# Side-chain substitutions in a minibinder against the toxin CcdB

Target, CcdB from Leclercia: MQFCVYRNKGKNKAYPYLLEVQSPLADDYLGAKLVIPLAKSDFFSSKIPERMFPLVVINGQQYRLITADIVAAPNELFGDKVADLRHQSDLIKGAIDFMFYGF

Starting minibinder, 88 residues: SLSEEIKKEVRERAKEAYEKLVGDPLPPLGDAGFFEVIPNSDDPDPKSRIVKFFVFVRVNGKNYFLSAKFVLKDGKLTFKAASALEQQ

The predicted pose of the binder on its target:
Amino acid sequence: MQFCVYRNKGKNKAYPYLLEVQSPLADDYLGAKLVIPLAKSDFFSSKIPERMFPLVVINGQQYRLITADIVAAPNELFGDKVADLRHQSDLIKGAIDFMFYGF
Amino acid sequence: SLSEEIKKEVRERAKEAYEKLVGDPLPPLGDAGFFEVIPNSDDPDPKSRIVKFFVFVRVNGKNYFLSAKFVLKDGKLTFKAASALEQQ
């Protein structure tokens, strides 16, 4: 579901969560959905552009949207739903817009 | 965290790759850009890292978001990929 967070079943343990950003109107044709990976903020240097890599809270801990790593993830990589970030949809859309358009 | 020597090498090698993608000389990067450093999940060596470098630049009136990816292992950087996104 768009703007929901799922456990990443993939091999890269630096990205424990996947944020689904694909619209349900753009249903996948090949068993994949567009996601933004989430990672702990301590993986990043001090000069983070906060608008493009915003912080979110998942189960009481802070993660960053790795918006530059937006990717189609196969459906089998989606684990349990751990959060619903629909109330932050403008923050998420703003990060994507900033990456593509700079505004 | 990365040493200043490694950061300098990343910027220099990333700049060379970006110039090929953009097709124009880039301005000096100085200390611009930012880094993401994560474990390398494709290598069982716990000291092997993925180093990602990102920078915004303006070249010939166009704005770009640039990224580069390296493997850092045993003090040596190996270039893996670069990309350029022209911001509209």
């Amino acid at each position: 579901m768009q703007f929901c967070v799922y456990r990443n079943k993939g091999k890269n343990k630096a990205y424990p969560y996947l944020l689904e950003v694909q619209s349900p109107l753009a249903d996948d044709y090949l068993g994949a959905k567009l996601v933004i990976p989430l990672a702990k903020s301590d993986f990043f240097s001090s000069k983070i552009p906060e608008r493009m890599f915003p912080l979110v809270v998942i189960n009481g801990q802070q993660y960053r949207l790795i918006t530059a790593d937006i990717v189609a993830a196969p459906n089998e990589l989606f684990g349990d739903k751990v959060a619903d970030l629909r109330h932050q949809s403008d923050l998420i859309k703003g990060a994507i817009d900033f990456m593509f358009y700079g505004f | 965290s990365l040493s200043e020597e490694i950061k300098k090498e990343v910027r220099e090698r990333a700049k060379e790759a970006y110039e090929k993608l953009v097709g124009d000389p880039l301005p000096p990067l100085g200390d611009a850009g930012f880094f993401e450093v994560i474990p390398n999940s494709d290598d069982p060596d716990p000291k092997s890292r993925i180093v990602k470098f990102f920078v915004f630049v303006r070249v010939n009136g166009k704005n770009y978001f640039l990224s580069a990816k390296f493997v850092l292992k045993d003090g040596k950087l190996t270039f893996k990929a670069a990309s350029a996104l022209e911001q509209q």

The site combined a hydrophobic surface, including target Phe43, Phe44, Met52, Phe53 and Phe98 to Tyr101, with polar target residues such as Lys11, Ser45 and Asp69. The binder's first strand formed backbone hydrogen bonds with target Phe43 and Ser45, while its other strands laid side chains across the site.

All structures and outcomes here came from computational prediction, without experimental testing. Each variant was made from the best design so far, called the template. Residues belong to the binder unless marked as the target's.

## Phe35 to Tyr and Phe54 to Trp

Phe35 to Tyr with Phe54 to Trp was predicted to boost binding greatly. Phe54 had packed against target Ala68, and the larger indole also reached target Phe44, Phe53 and Ile66. Tyr35 kept the backbone bonds to target Ser45 and added packing there. Wider hydrophobic coverage plausibly helped, though neither substitution was tested alone. This variant became the template.

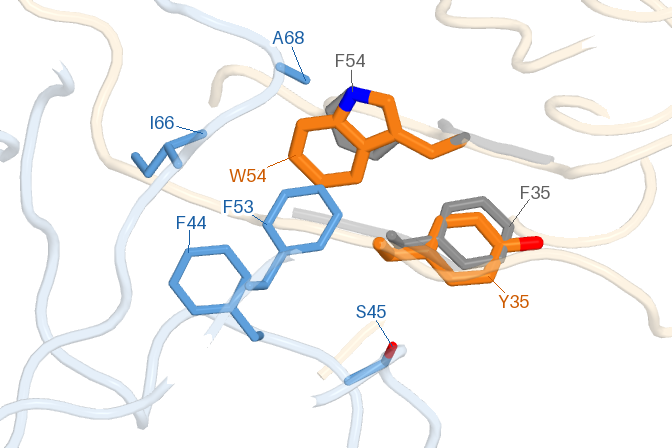
Phe35 to Tyr and Phe54 to Trp, with old side chains gray, new ones orange, and target Phe44, Ser45, Phe53, Ile66 and Ala68 blue. Dashes in these pictures mark polar contacts in a single prediction; only those that persist from model to model count as bonds in the text.

## Phe34 to Tyr

With Phe34 to Tyr, the design was predicted to bind more weakly. The ring stayed against target Ile48 and Pro49 but traded target Phe53 for Lys47, and Trp54 lost target Ile66. In this template, the hydroxyl may have drawn the ring toward more polar surroundings.

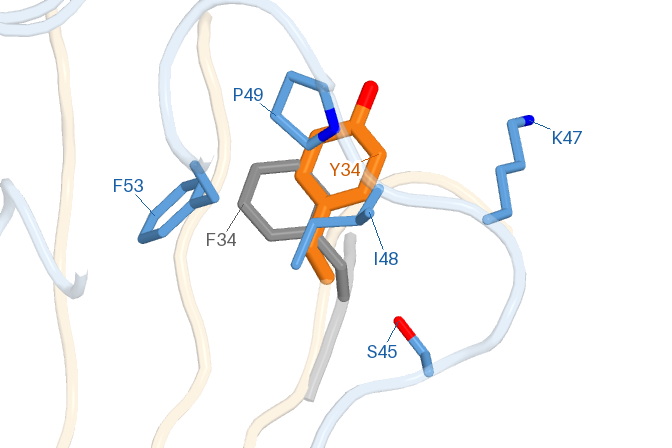
Phe34 to Tyr beside target Lys47, Ile48, Pro49 and Phe53.

## Glu36 to Arg and Lys52 to Tyr

The variant combining Glu36 to Arg and Lys52 to Tyr was predicted to bind far worse. Both original residues had hydrogen-bonded to target Tyr15, and Lys52 had formed a salt bridge with target Asp69. Losing that charge pair may have mattered, but the variant could not be placed reliably, leaving its contacts unknown.

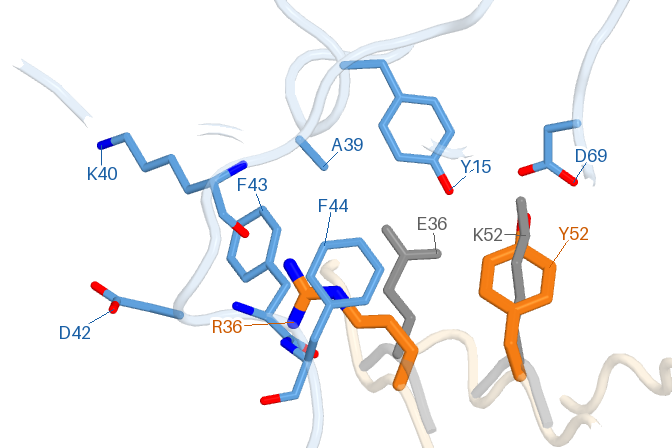
Glu36 to Arg and Lys52 to Tyr, laid onto the template's pose near target Tyr15, Phe43 and Asp69.

## Glu36 to Leu

Glu36 to Leu was predicted to boost binding. Leucine gave up the hydrogen bond to target Tyr15 but still packed against target Tyr15, Phe43 and Phe44. It also removed a negative charge near target Asp69, which probably relieved repulsion. Elsewhere, Leu2 and Lys7 gained contact with target Ser45. The substitution was carried forward.

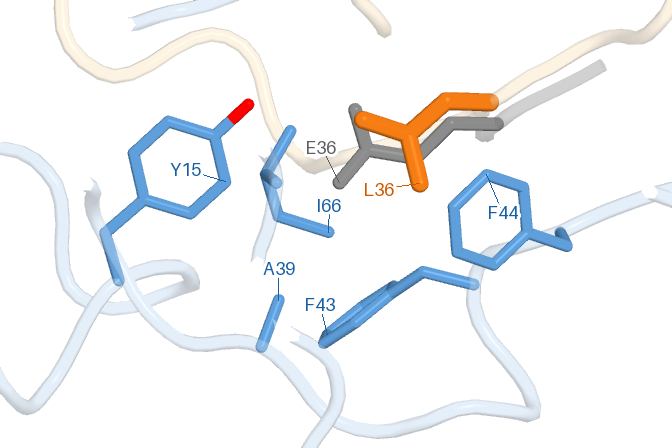
Glu36 to Leu among target Tyr15, Phe43 and Phe44.

## Gly33 to Tyr and Leu36 to Gly

Together, Gly33 to Tyr and Leu36 to Gly were predicted to diminish binding. Position 33, in a loop, only grazed the target before and after. Gly36 had no side chain to fill the space by target Tyr15, Phe43 and Phe44, a likely cost that this pairing did not isolate.

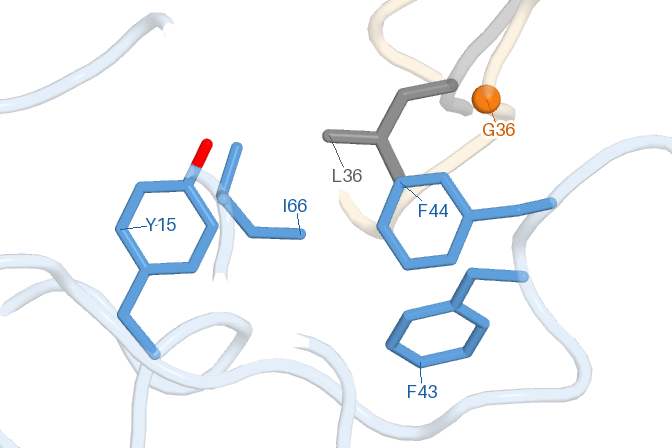
Leu36 to Gly beside target Tyr15, Phe43, Phe44 and Ile66.

## Asp42 to Tyr

Asp42 to Tyr was predicted to diminish binding sharply. This loop aspartate had formed a salt bridge with target Lys11, which a neutral ring cannot replace. That loss was a possible cause, although the variant's position on the target was too uncertain to interpret.

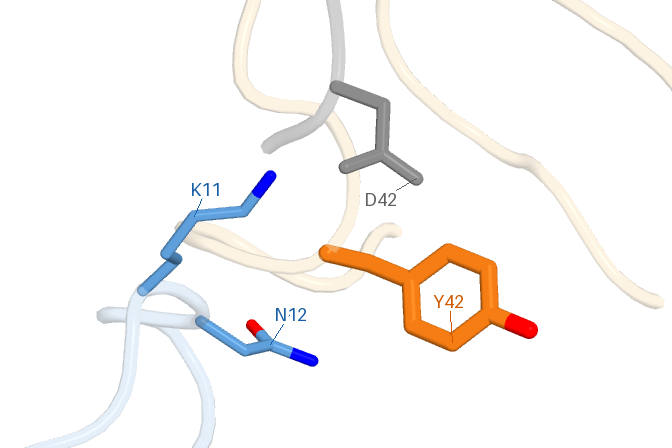
Asp42 to Tyr, overlaid on the template's pose near target Lys11 and Asn12.

## Phe65 to Val

The Phe65 to Val variant was predicted to bind worse. From the third strand, phenylalanine had spanned target Met52, Ala68 and Met99, of which valine reached only Met52. It was apparently too short to cover this patch.

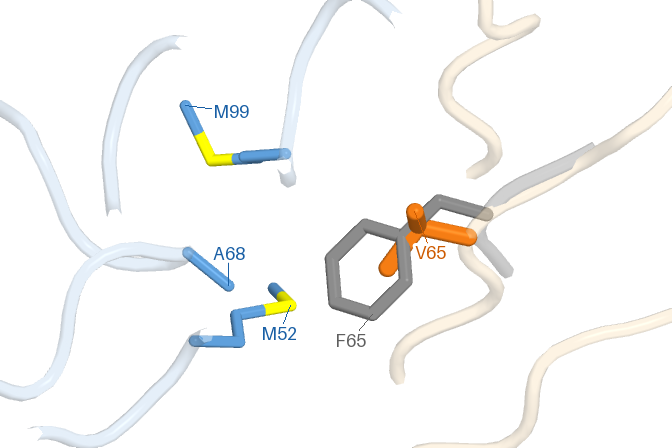
Phe65 to Val facing target Met52, Ala68 and Met99.

## Tyr35 to Gly

After Tyr35 to Gly, the design was predicted to bind much more weakly. Position 35 lost its backbone hydrogen bonds to target Ser45 and Ser46, along with its packing on the latter. Glycine can make such bonds in principle, so its flexibility probably loosened the pairing strand.

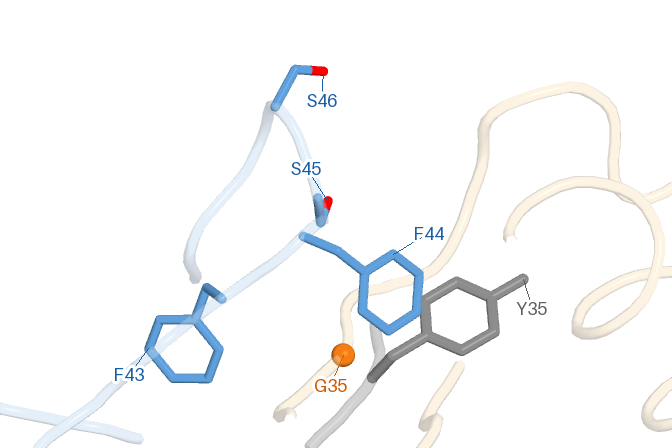
Tyr35 to Gly alongside target Phe43, Phe44, Ser45 and Ser46.

## Ser41 to Tyr and Phe65 to Ile

Ser41 to Tyr plus Phe65 to Ile was predicted to diminish binding. Loop position 41 shifted from target Lys11 to Lys13 and Ala14. Ile65 retained target Met52 and Met99 but missed Ala68, echoing the reduced coverage with valine. Either substitution could have been responsible.

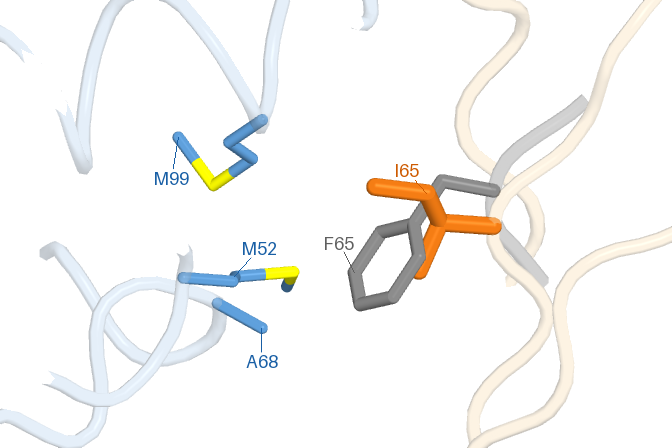
Phe65 to Ile against target Met52, Ala68 and Met99.

## Tyr35 to Phe and Ser41 to Pro

With Tyr35 to Phe and Ser41 to Pro, the binder was predicted to bind more tightly. The restored Phe35 kept the backbone bonds to target Ser45 and Ser46 and packed against both, suggesting that the hydroxyl was dispensable. Pro41 touched target Asn12 as well as Lys11 and may have stiffened its loop. Both entered the template.

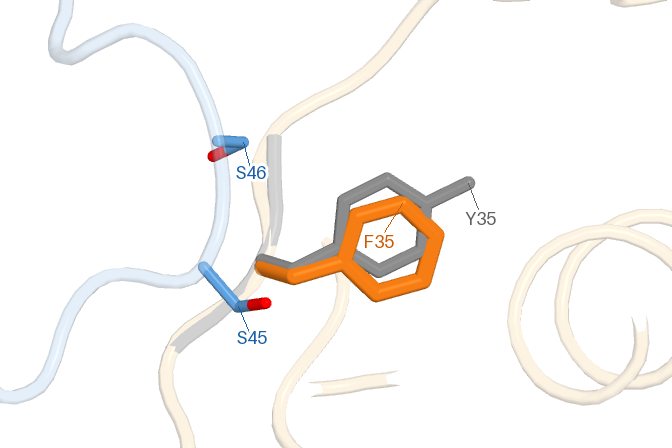
Tyr35 to Phe beside target Ser45 and Ser46.

## Pro39 to Met and Gln87 to Ile

Pro39 to Met with Gln87 to Ile gave a variant predicted to bind far worse. Pro39 had only brushed the target, whereas Gln87 had hydrogen-bonded to the backbone of target Phe98 and Met99. An isoleucine side chain cannot do this, but no dependable model of the complex emerged to confirm the cause.

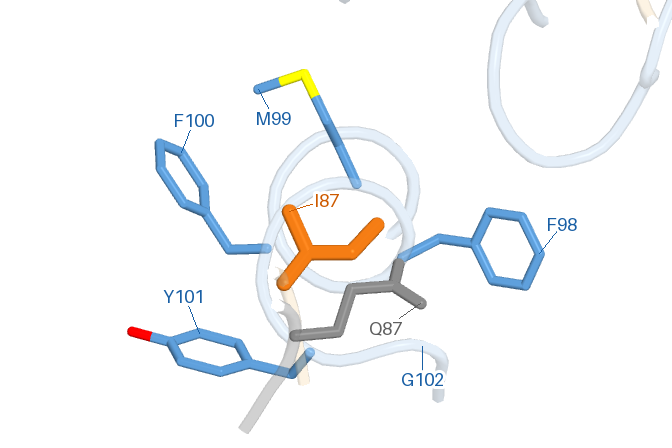
Gln87 to Ile, superimposed on the template's pose near target Phe98 through Gly102.

## Lys7 to Arg and Phe65 to Tyr

Combining Lys7 to Arg and Phe65 to Tyr was predicted to diminish binding greatly. Arg7, in the helix, kept the bond to the backbone of target Ser45 and also bonded to its side chain. Tyr65 retained target Met52, Ala68 and Met99. These contacts did not explain the drop, though burying a hydroxyl among nonpolar groups can be costly.

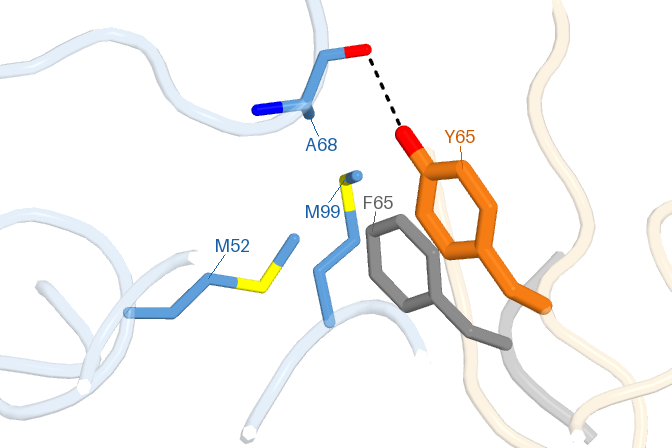
Phe65 to Tyr among target Met52, Ala68 and Met99.

## Val37 to Ala and Gln87 to Tyr

The variant carrying Val37 to Ala and Gln87 to Tyr was predicted to bind much more weakly. Ala37 preserved the backbone bond to target Phe43, although alanine favors strands less than valine does. Tyr87 still lay against target Phe100 and Tyr101 but lost the bonds to target Phe98 and Met99. Both changes may have contributed.

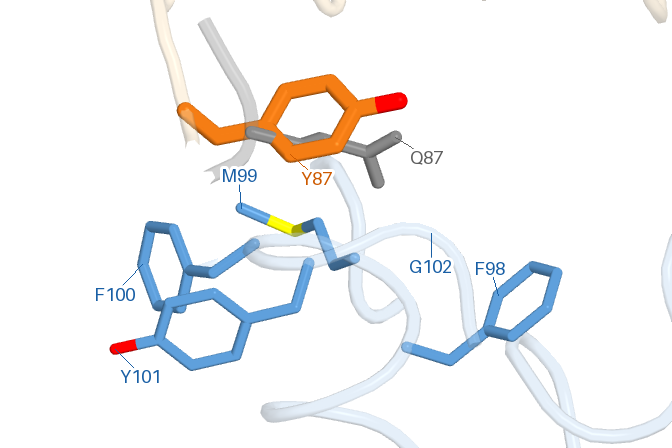
Gln87 to Tyr beside target Phe98, Met99, Phe100 and Tyr101.

## Phe34 to Leu and Phe35 to Leu

Phe34 to Leu and Phe35 to Leu were jointly predicted to diminish binding steeply. Yet Leu34 kept target Pro49 and added Phe44, Ile48 and Phe53, while Leu35 held its backbone bonds and lost only packing against target Ser46. The contacts offered little explanation for so large a decline.

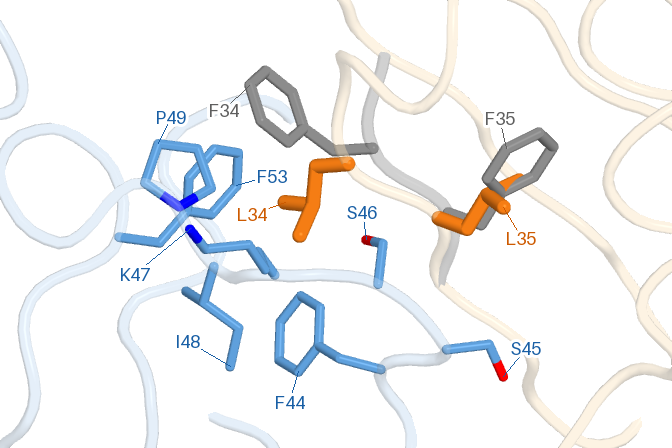
Phe34 to Leu and Phe35 to Leu along target Phe44 through Pro49 and Phe53.

## Ala32 to Ser and Phe34 to Tyr

Ala32 to Ser with Phe34 to Tyr was predicted to leave binding about unchanged. Neither residue at loop position 32 made lasting contact with the target. Tyr34 kept target Pro49 and added Lys47, without evident net benefit, so the template stayed as it was.

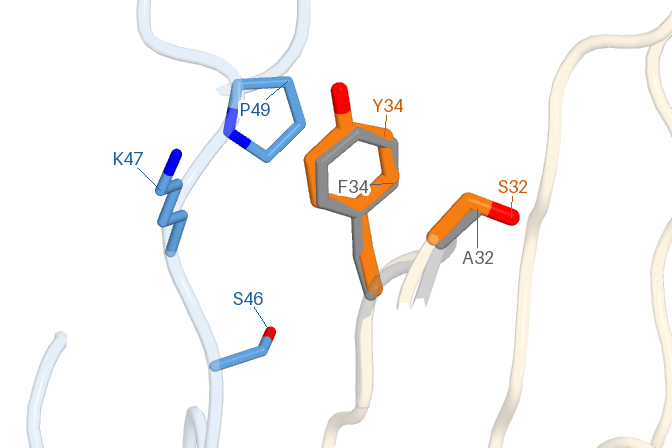
Ala32 to Ser and Phe34 to Tyr with target Ser46, Lys47 and Pro49.

## Phe35 to Val and Gln87 to Met

With Phe35 to Val and Gln87 to Met, the design was predicted to bind worse. Val35 preserved the contacts with target Ser45 and Ser46. Met87 kept target Phe100 but lost Tyr101 and the hydrogen bonds to the target backbone, again suggesting a role for the glutamine amide without isolating it.

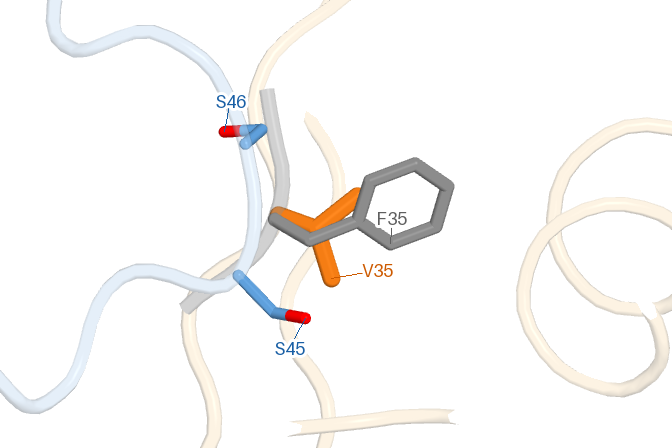
Phe35 to Val next to target Ser45 and Ser46.

## Val37 to Phe and Phe65 to Trp

Val37 to Phe plus Phe65 to Trp was predicted to diminish binding severely. Phe37 maintained the backbone bond to target Phe43 and gained no packing. Trp65 exchanged target Ala68 for Phe98, and Phe56 lost target Met52. The added bulk may have disturbed the fit of the sheet.

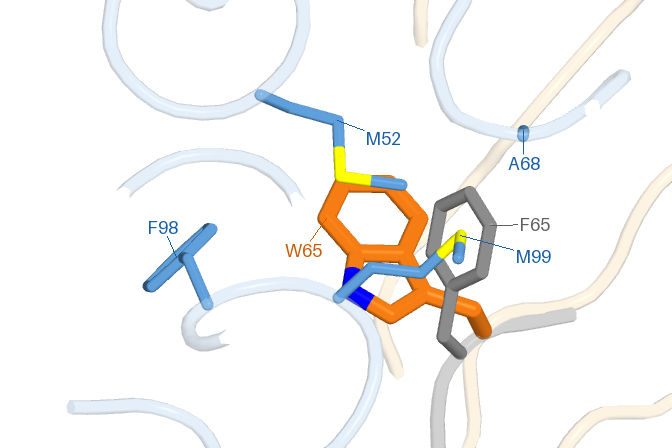
Phe65 to Trp near target Met52, Ala68, Phe98 and Met99.

## Phe34 to Tyr and Leu36 to Phe

The variant with Phe34 to Tyr and Leu36 to Phe was predicted to bind better. In the template, Leu36 had packed against target Phe43 and Phe44, and the new ring also reached target Tyr15, Ala39 and Ile66. Tyr34 added target Lys47, and Trp54 regained target Phe44. Since Tyr34 had brought no gain earlier, fuller packing at position 36 was the likelier cause, though it was not tested alone. Both substitutions were kept.

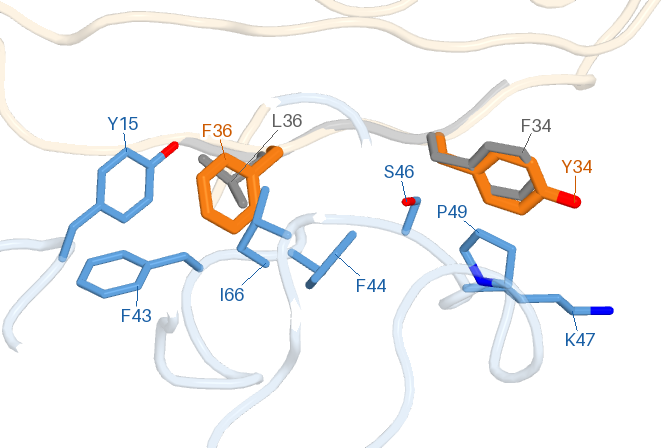
Leu36 to Phe and Phe34 to Tyr with target Tyr15, Phe43, Phe44, Lys47, Pro49 and Ile66.

## Phe35 to Ser and Phe65 to Tyr

After Phe35 to Ser and Phe65 to Tyr, the binder was predicted to bind far more weakly. Ser35 kept its backbone bonds but stopped packing against target Ser46. Tyr65 retained target Met52, Ala68 and Met99, while Leu85 lost the last of these. A less stable strand and a poorly accommodated hydroxyl were both plausible costs.

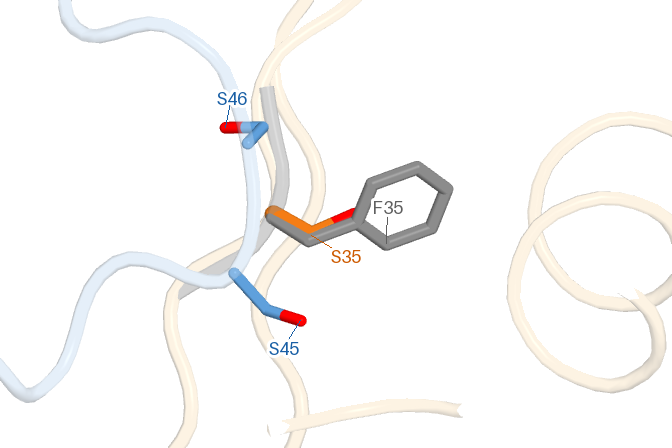
Phe35 to Ser beside target Ser45 and Ser46.

## The final design and what CcdB wants

The best design carried Phe34 to Tyr, Glu36 to Phe, Ser41 to Pro and Phe54 to Trp, and was predicted to bind far better than the start, with a confidently modelled interface.

Final sequence: SLSEEIKKEVRERAKEAYEKLVGDPLPPLGDAGYFFVIPNPDDPDPKSRIVKFWVFVRVNGKNYFLSAKFVLKDGKLTFKAASALEQQ

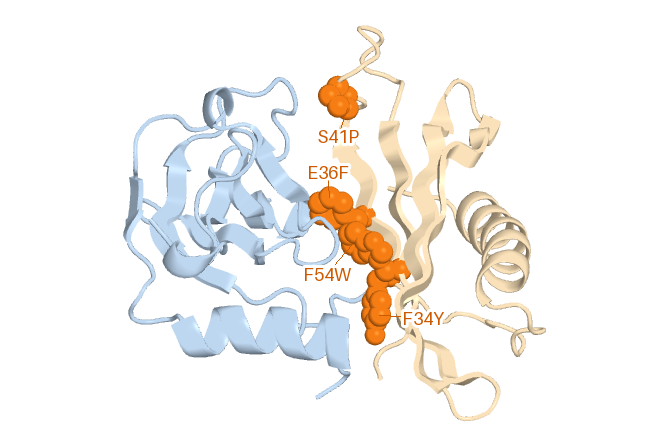
The final complex, with the target pale blue, the binder pale orange and side chains that differ from the start as orange spheres.

The predictions favored a strand paired with target Ser45 and Phe43 through binder positions 35 and 37, supported by large hydrophobic side chains. These included Phe36 among target Tyr15, Phe43 and Phe44, Trp54 by target Phe53 and Ile66, and Phe65 across target Met52, Ala68 and Met99. The preferred designs also had aromatic rings at positions 34 and 35 and proline at 41. They retained polar partners too: Asp42 for target Lys11, Lys52 for target Asp69, and Gln87 for the backbone of target Phe98 and Met99.

The predictions disfavored glycine in the pairing strand, an acid at position 36 and tyrosine at 42. Every variant that replaced Lys52, Phe65 or Gln87 was also predicted to bind worse, although most of that evidence came from paired substitutions.